The binder covers a surface of a TniQ family protein from Bacillaceae where helices and their connecting loops present aromatic and aliphatic side chains among polar groups. The binder itself is a 64-residue minibinder with three helices. All structures and binding outcomes here are computed predictions, and none comes from an assay.

Target sequence: MINFLPQIYENELLYSVIARYQRMTGIVSKRALVEDLFGRIIKYYSSLFPQYIQSFVDNLPLGSKITVKELIQNHTMYSFYTAFLSEKKANTVYQHMAYGNKGAKINPKQLIGLGGSKVRFQNI

Starting binder: MTDEEIIAEWLRRIDEKGGRESPAIAFEVVLRRAGIWDLDHAERVNRLFAAGKEILAERRARAQ

The predicted pose of the binder on its target:
Amino acid sequence: MINFLPQIYENELLYSVIARYQRMTGIVSKRALVEDLFGRIIKYYSSLFPQYIQSFVDNLPLGSKITVKELIQNHTMYSFYTAFLSEKKANTVYQHMAYGNKGAKINPKQLIGLGGSKVRFQNI
Amino acid sequence: MTDEEIIAEWLRRIDEKGGRESPAIAFEVVLRRAGIWDLDHAERVNRLFAAGKEILAERRARAQ
Repeated sequence: MINFLPQIYENELLYSVIARYQRMTGIVSKRALVEDLFGRIIKYYSSLFPQYIQSFVDNLPLGSKITVKELIQNHTMYSFYTAFLSEKKANTVYQHMAYGNKGAKINPKQLIGLGGSKVRFQNI
Repeated sequence: MTDEEIIAEWLRRIDEKGGRESPAIAFEVVLRRAGIWDLDHAERVNRLFAAGKEILAERRARAQ
């Protein structure tokens, strides 16, 4: 559990929040940064298509009012990924972002057409 | 490029791809070509994200 998180600004992507946290804490390793923030090891972290958002919320200081739903809907590219998806497929993306593969398994080609790339899920 | 030009190029790419490319991927491609897909431009990227989110919400509402 972390002791503080910088305020999440309106329309701020989670990758920007993480970058500000890194600057404040001085954590150098990307792996250590993600482990500190999420309270778990995430082998293949993607800045733009994050997963385990429930773990991130669970690791916030006591009294935090931030919800998984608010983060996914307002602070990730969820609306961009799901813009052309049915409600059912959009929920599959949501479950994957919230809980990782335990929530739902994601095939990047099914979400983003033929343009899927491993690089877009591992940027920071 | 101005923010308006970046948004216009993003929309043009979405329409050109005809649903075969996620708007998220198109956004990344356009921002990388503009040279601002990095942490040094985070505030600008967040503004562009906010604008794009509103546009997609409007398009989704009209489609319903």

At the start, the binder's first two helices lie against target F80 and its neighbors, a loop reaches target Y15, A19 and L48, and helix 3 runs from target Y15 past N11 to A83. Mutations are always in the binder. Each variant is built on and compared with the current lead, initially the starting design.

What does F27K/F49Y do?

Prediction: The variant ranks far worse. In the current lead, binder F27 in helix 2 and F49 in helix 3 both rest against target M77 and F80, and F49 also meets target N11, L13 and T76. The variant cannot be placed reliably. A charge or hydroxyl may be costly in this largely nonpolar cluster, though the two effects are not separated.

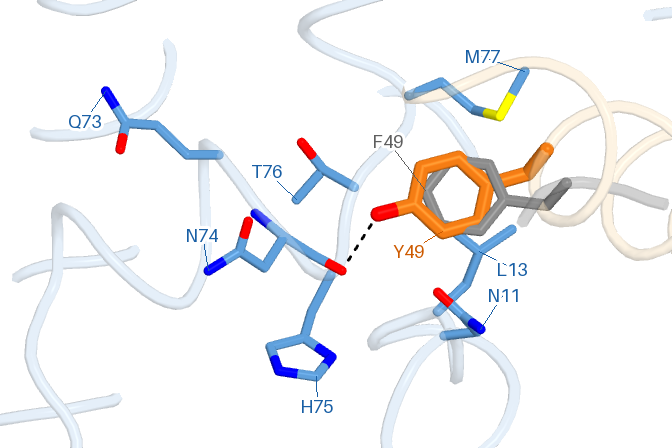
F49Y near target N11, L13, T76 and M77, with the old side chain gray, the new one orange and target residues blue. The close-ups each come from a single predicted structure, whose polar contacts are dashed; some don't hold up in repeat predictions, and the text doesn't count them.

How does the loop mutation G19P fare?

Prediction: It is predicted to be harmless, ranking about the same, and is not kept. Binder G19 grazes target F84, whereas proline grazes target I112 and L114. Binder R60 gains a hydrogen bond to the target T82 backbone. Position 19 seems too peripheral for this change to matter much.

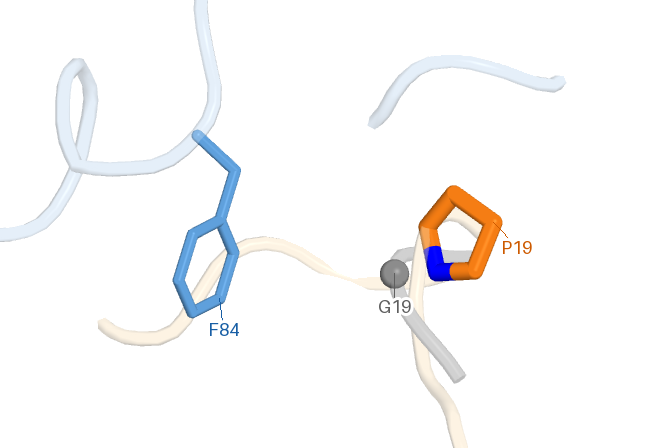
G19P beside target F84.

What follows from E28L/L39F?

Prediction: Predicted affinity decreases. In helix 2, leucine trades a faint contact with target R120 for packing against target L48 and I112. In the loop, phenylalanine keeps target Y15 and A19 and adds I18, Q22, K30 and L33. However, the binder shifts: its I14 leaves target F84, and its F49 and K53 leave target N11. The added bulk may be accommodated at the expense of existing contacts.

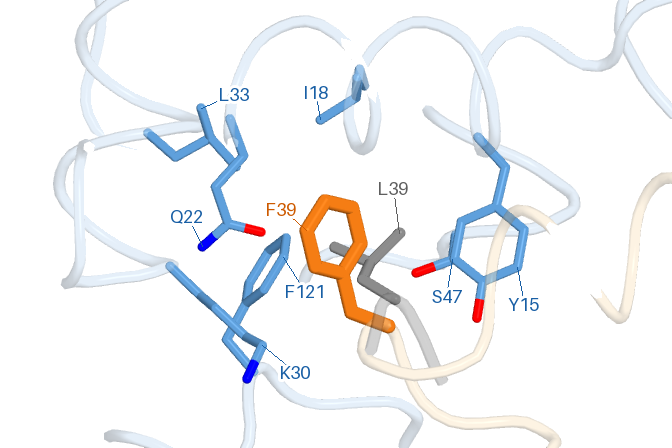
L39F near target Y15, I18, Q22, K30 and L33, with the old binder laid onto the new pose.

What happens with F49D/A50V in helix 3?

Prediction: The pair is predicted to be very harmful. Of the target residues that binder F49 covers, aspartate retains only L13, while valine meets target N11 just as alanine does. Binder K53 also loses its hydrogen bond to target N11. The likelier cause is replacing a broad ring with a short, charged side chain that favors water.

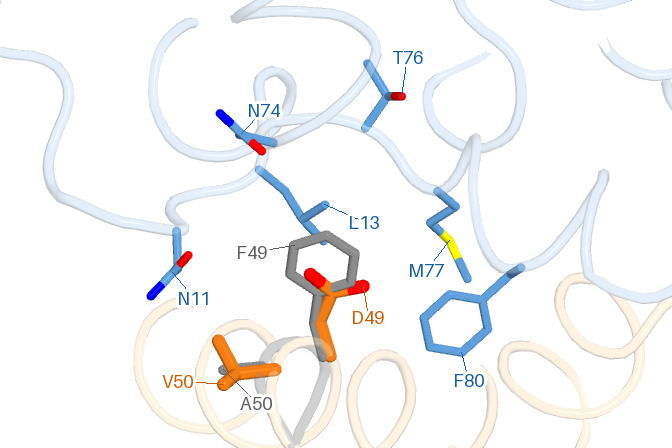
F49D/A50V with target N11, L13, M77 and F80.

How does F49M/R60L compare?

Prediction: It ranks far worse, with no dependable bound arrangement. Binder R60, late in helix 3, only brushes target S79 and A83 in the current lead, so suspicion falls on position 49. Methionine is nonpolar but flexible, and may be a poor substitute for a flat ring.

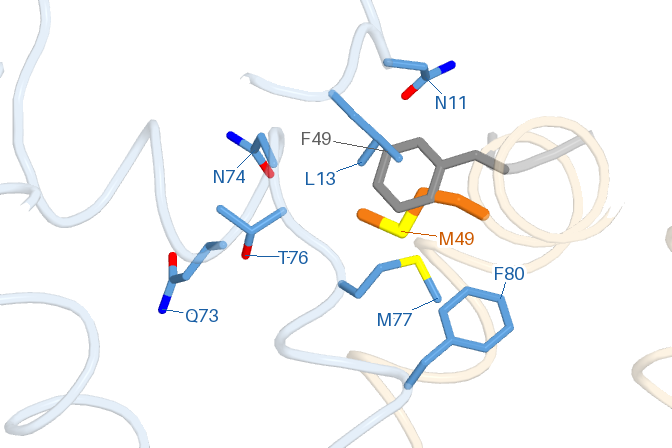
F49M among target L13, T76, M77 and F80.

What is the effect of F27E/K53R?

Prediction: Predicted affinity decreases sharply, and the binder's placement becomes uncertain. Glutamate puts a charge where binder F27 meets target M77 and F80, a plausible penalty. Arginine might also disturb the hydrogen bond from binder K53, in helix 3, to target N11.

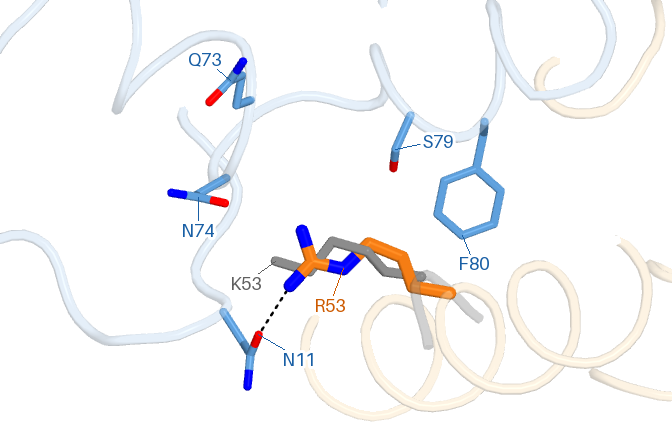
K53R near target N11, N74 and F80.

Where does A24N/N46H rank?

Prediction: It ranks far worse, and no convincing complex emerges. In the current lead, binder A24 in helix 2 nestles against target F80 and Y81, while binder N46 in helix 3 touches target E12 and hydrogen-bonds to the target L13 backbone. Asparagine may crowd the aromatic rings, and histidine may lack the geometry for that bond.

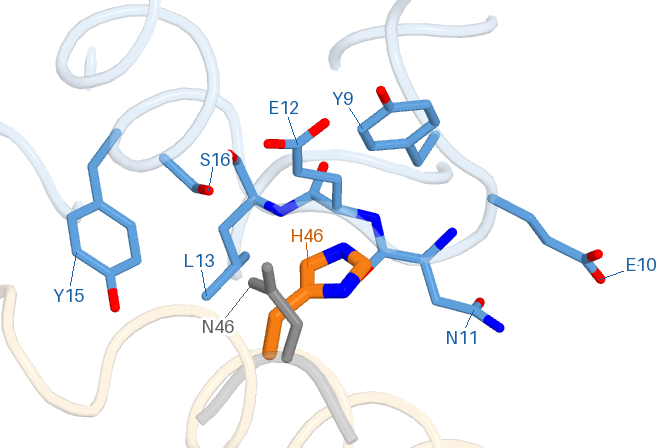
N46H near target E12, L13 and S16, with the variant laid onto the earlier design's pose.

What about A24I/N46T at the same positions?

Prediction: These mutations are predicted to be very harmful, again leaving no trustworthy contacts to inspect. Isoleucine is nonpolar, but branches close to the backbone and may not fit against target F80 and Y81. Threonine may be too short to reach the target L13 backbone. Either could account for the loss.

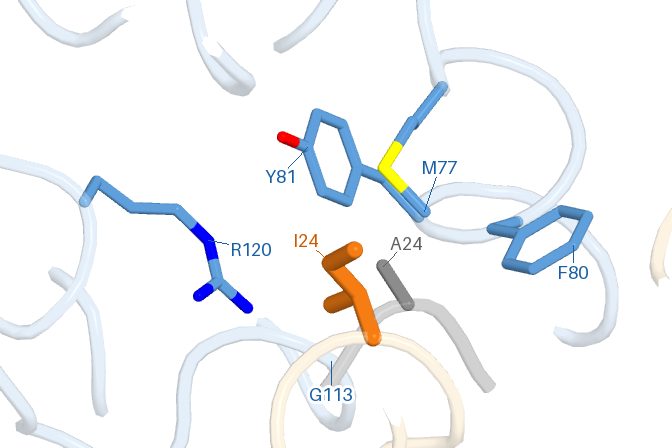
A24I beside target M77, F80 and Y81.

What does E21A/R60E change?

Prediction: Predicted affinity decreases. Binder loop position 21 stays at the fringe near target F84, and position 60 loses its light touch on target S79 and A83. New contacts, from binder E28 to target L48 and binder K53 to the target N74 backbone, do not rescue it. The charge reversal may matter, but the contacts offer no clear explanation.

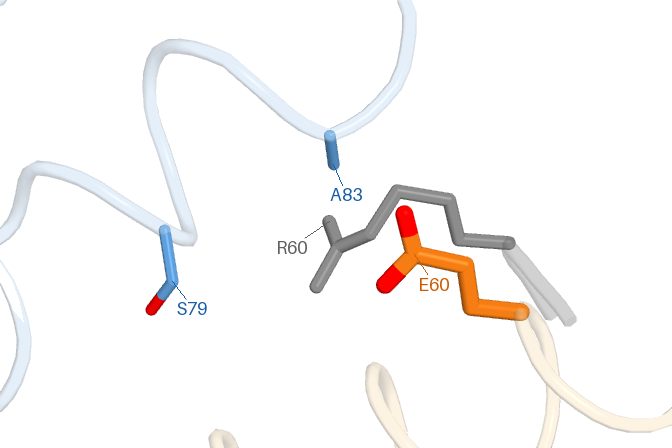
R60E with target S79 and A83.

How does the binder respond to S22F/F49K?

Prediction: The variant ranks far worse and has no reliable docking position. Binder S22, in a loop, only skims target F80, Y81, L111 and I112, and a ring there may need more room. Lysine at 49 brings a charge toward target L13, M77 and F80, probably a poor exchange for phenylalanine.

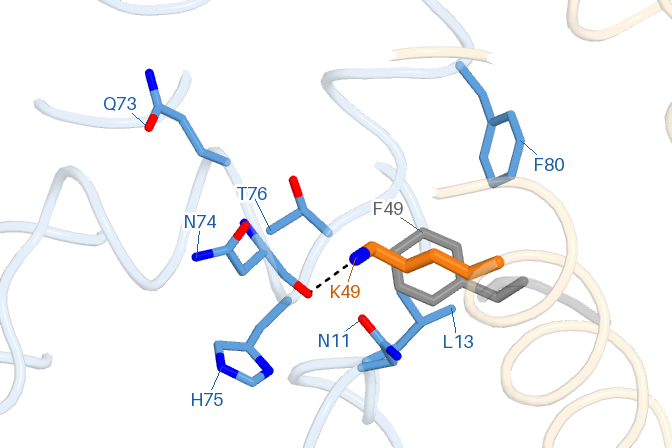
F49K near target N11, L13, T76 and F80.

What comes of the loop mutations S22P/L39I?

Prediction: Together they are predicted to be harmful. Proline makes firmer contact than serine, against target Y81 and L114. Isoleucine keeps target Y15 and A19, adds K30, and hydrogen-bonds to Y15 through its own backbone. Binder F49 loses target N11, but the mostly added contacts do not readily explain the decline.

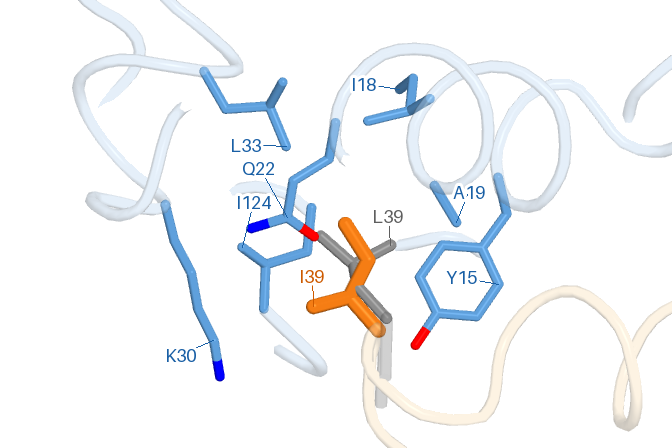
L39I near target Y15, A19 and K30, with the old binder laid onto the new pose.

How does E28S/F49W perform?

Prediction: It ranks worse. Serine settles against target L48, while tryptophan keeps target N11, L13, M77 and F80 and exchanges T76 for E12. The binder shifts, and its I14 loses target F84. The loss is milder than in the other position 49 variants, suggesting that a large, mostly nonpolar ring preserves part of the fit.

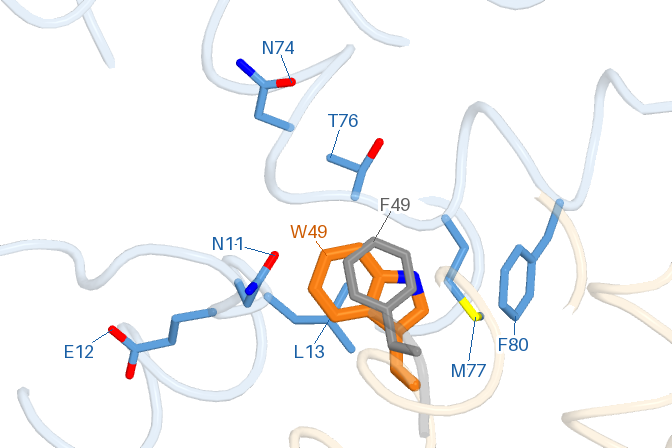
F49W among target E12, L13, M77 and F80.

What does A24L/I25V do in helix 2?

Prediction: Predicted affinity decreases. Leucine adds target M77 and L114 to alanine's contacts with F80 and Y81, while binder position 25 moves from target I112 to G113. As with the other replacements of binder A24, extra size may be unwelcome, although losing target I112 could also contribute.

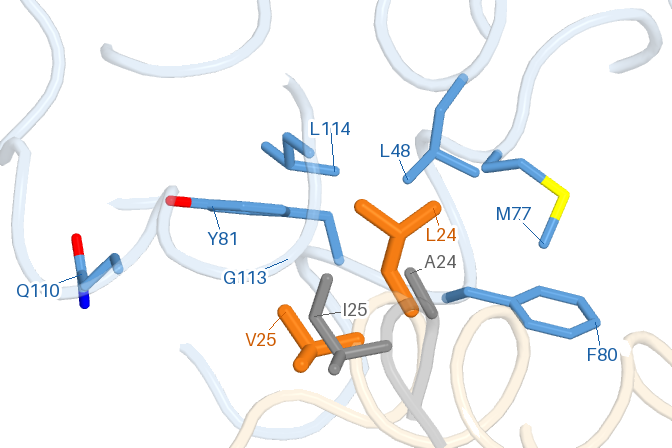
A24L/I25V with target M77, F80, Y81, G113 and L114.

What is the outcome of E21A/V45E?

Prediction: The variant ranks worse. Alanine at 21 has no lasting target contact. Glutamate in helix 3 keeps valine's contact with target Y15 and adds a hydrogen bond to it, but binder N46 loses its bond to the target L13 backbone. That loss, or the cost of partly burying a charge, may outweigh the bonds gained here and elsewhere.

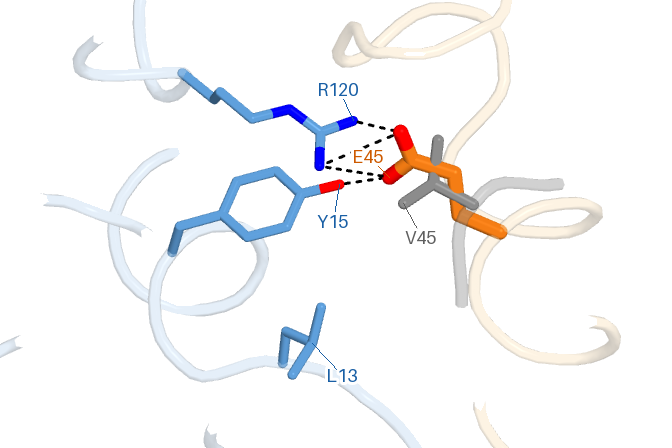
V45E near target L13, Y15 and R120.

How does W10F in helix 1 fare?

Prediction: It ranks better and becomes the current lead. Both rings lie against target F80, but with phenylalanine, binder R60 gains hydrogen bonds to the backbone of target T82 and L85. The benefit belongs to this single mutation, perhaps because the smaller ring lets the helices settle more favorably.

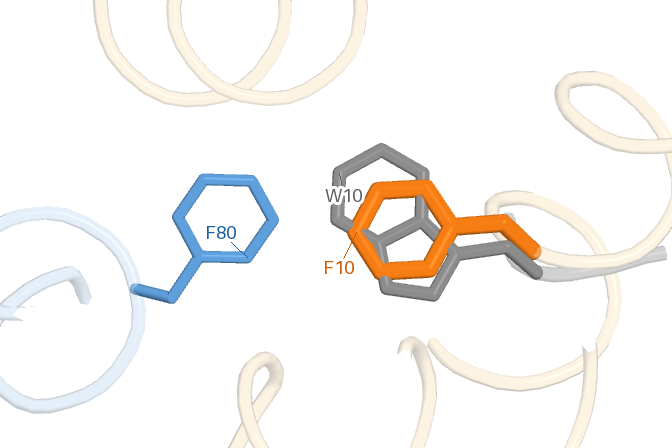
W10F beside target F80.

What happens on adding V29I/R60K?

Prediction: Predicted affinity increases, and both mutations join W10F in the current lead. Binder position 29, in helix 2, makes no sustained target contact before or after. Lysine gives up arginine's hydrogen bonds to the backbone of target T82, A83 and L85, only grazing the first two. The contacts do not explain the gain; better packing within the binder is one possibility.

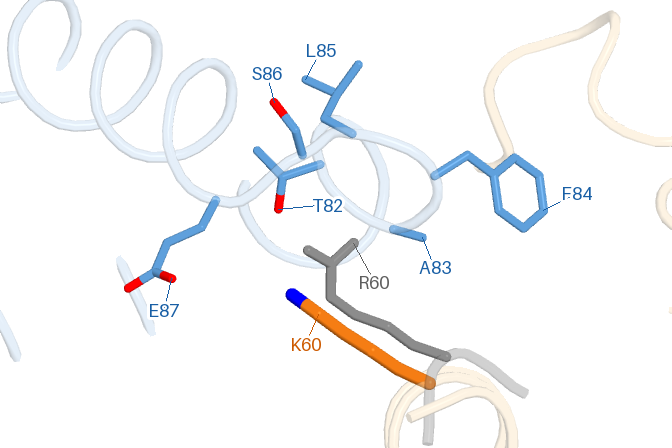
R60K near target T82, A83 and L85.

What does R32T/L39V bring?

Prediction: The pair is predicted to be helpful and is carried forward. Threonine in helix 2 drops arginine's contact with target V119. Binder L39, by now against target Y15, F121 and I124, gives way to a valine against Y15, A19, N123 and I124. Binder A24, E28 and W37 gain target M77, L48 and Y15, respectively. A compact residue at 39 may let its neighbors approach, though R32T could share the credit.

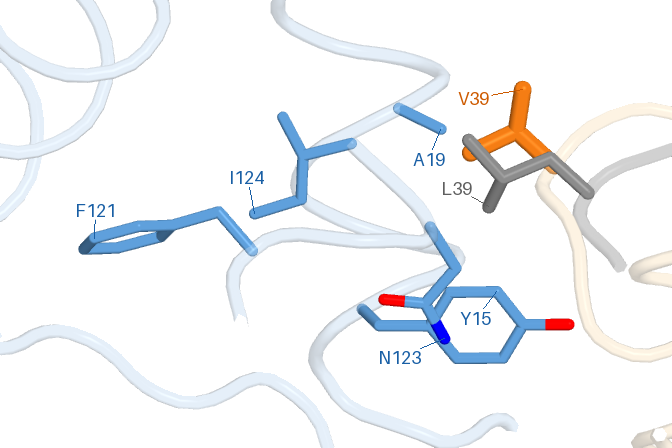
L39V among target Y15, A19, N123 and I124.

What is the effect of the loop mutation D38M?

Prediction: Predicted affinity decreases greatly. Methionine keeps aspartate's backbone hydrogen bond to target Y15, adds one to Q122, and lies against both residues and target L48. Yet binder W37 loses target Y15, and binder V39 loses target Y15 and A19. Aspartate may support a loop shape that positions these neighbors, and it is retained.

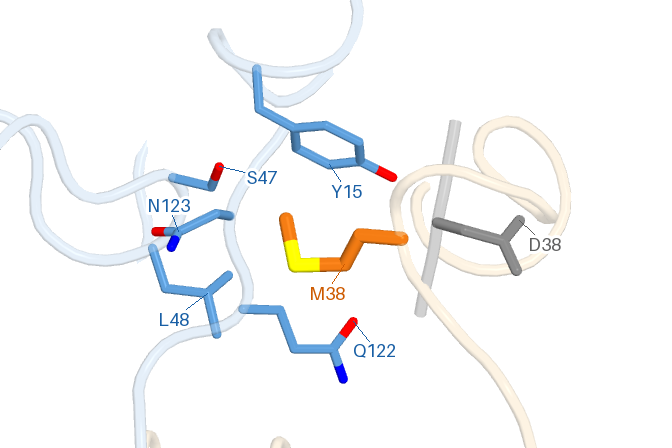
D38M near target Y15, L48 and Q122.

The best design overall carries W10F/V29I/R32T/L39V/R60K and ranks far better than the start, with a confidently predicted interface.

Final binder: MTDEEIIAEFLRRIDEKGGRESPAIAFEIVLTRAGIWDVDHAERVNRLFAAGKEILAERKARAQ

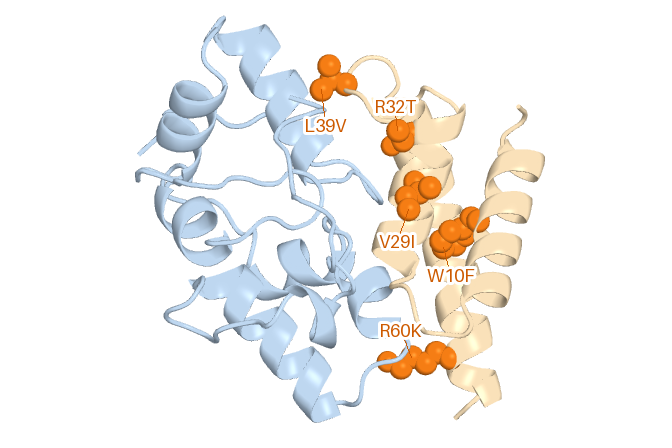
The final complex, with the target pale blue, the binder pale orange and side chains that differ from the start as orange spheres.

The predictions favor a binder that surrounds target F80 and nearby M77, Y81 and F84 with well-fitted nonpolar side chains. On the binder, that means phenylalanine at 10, 27 and 49 and a small alanine at 24, supported by I14, P23 and L56. Binder N46 supplies hydrogen bonds to target S16 and the L13 backbone, and binder K53 bonds to target N11. Around target Y15, the favored binder residues are aromatic W37, aspartate at 38 and compact valines at 39 and 45.

The predictions disfavor charge at binder positions 27, 45 and 49, larger residues at 24 and 39, replacement of N46 or F49, and methionine at 38. Of these preferences, only those at 10 and 38 rest on single mutations; the others are inferred from pairs or from contacts. Added contacts tend not to raise predicted affinity when they displace those already in place.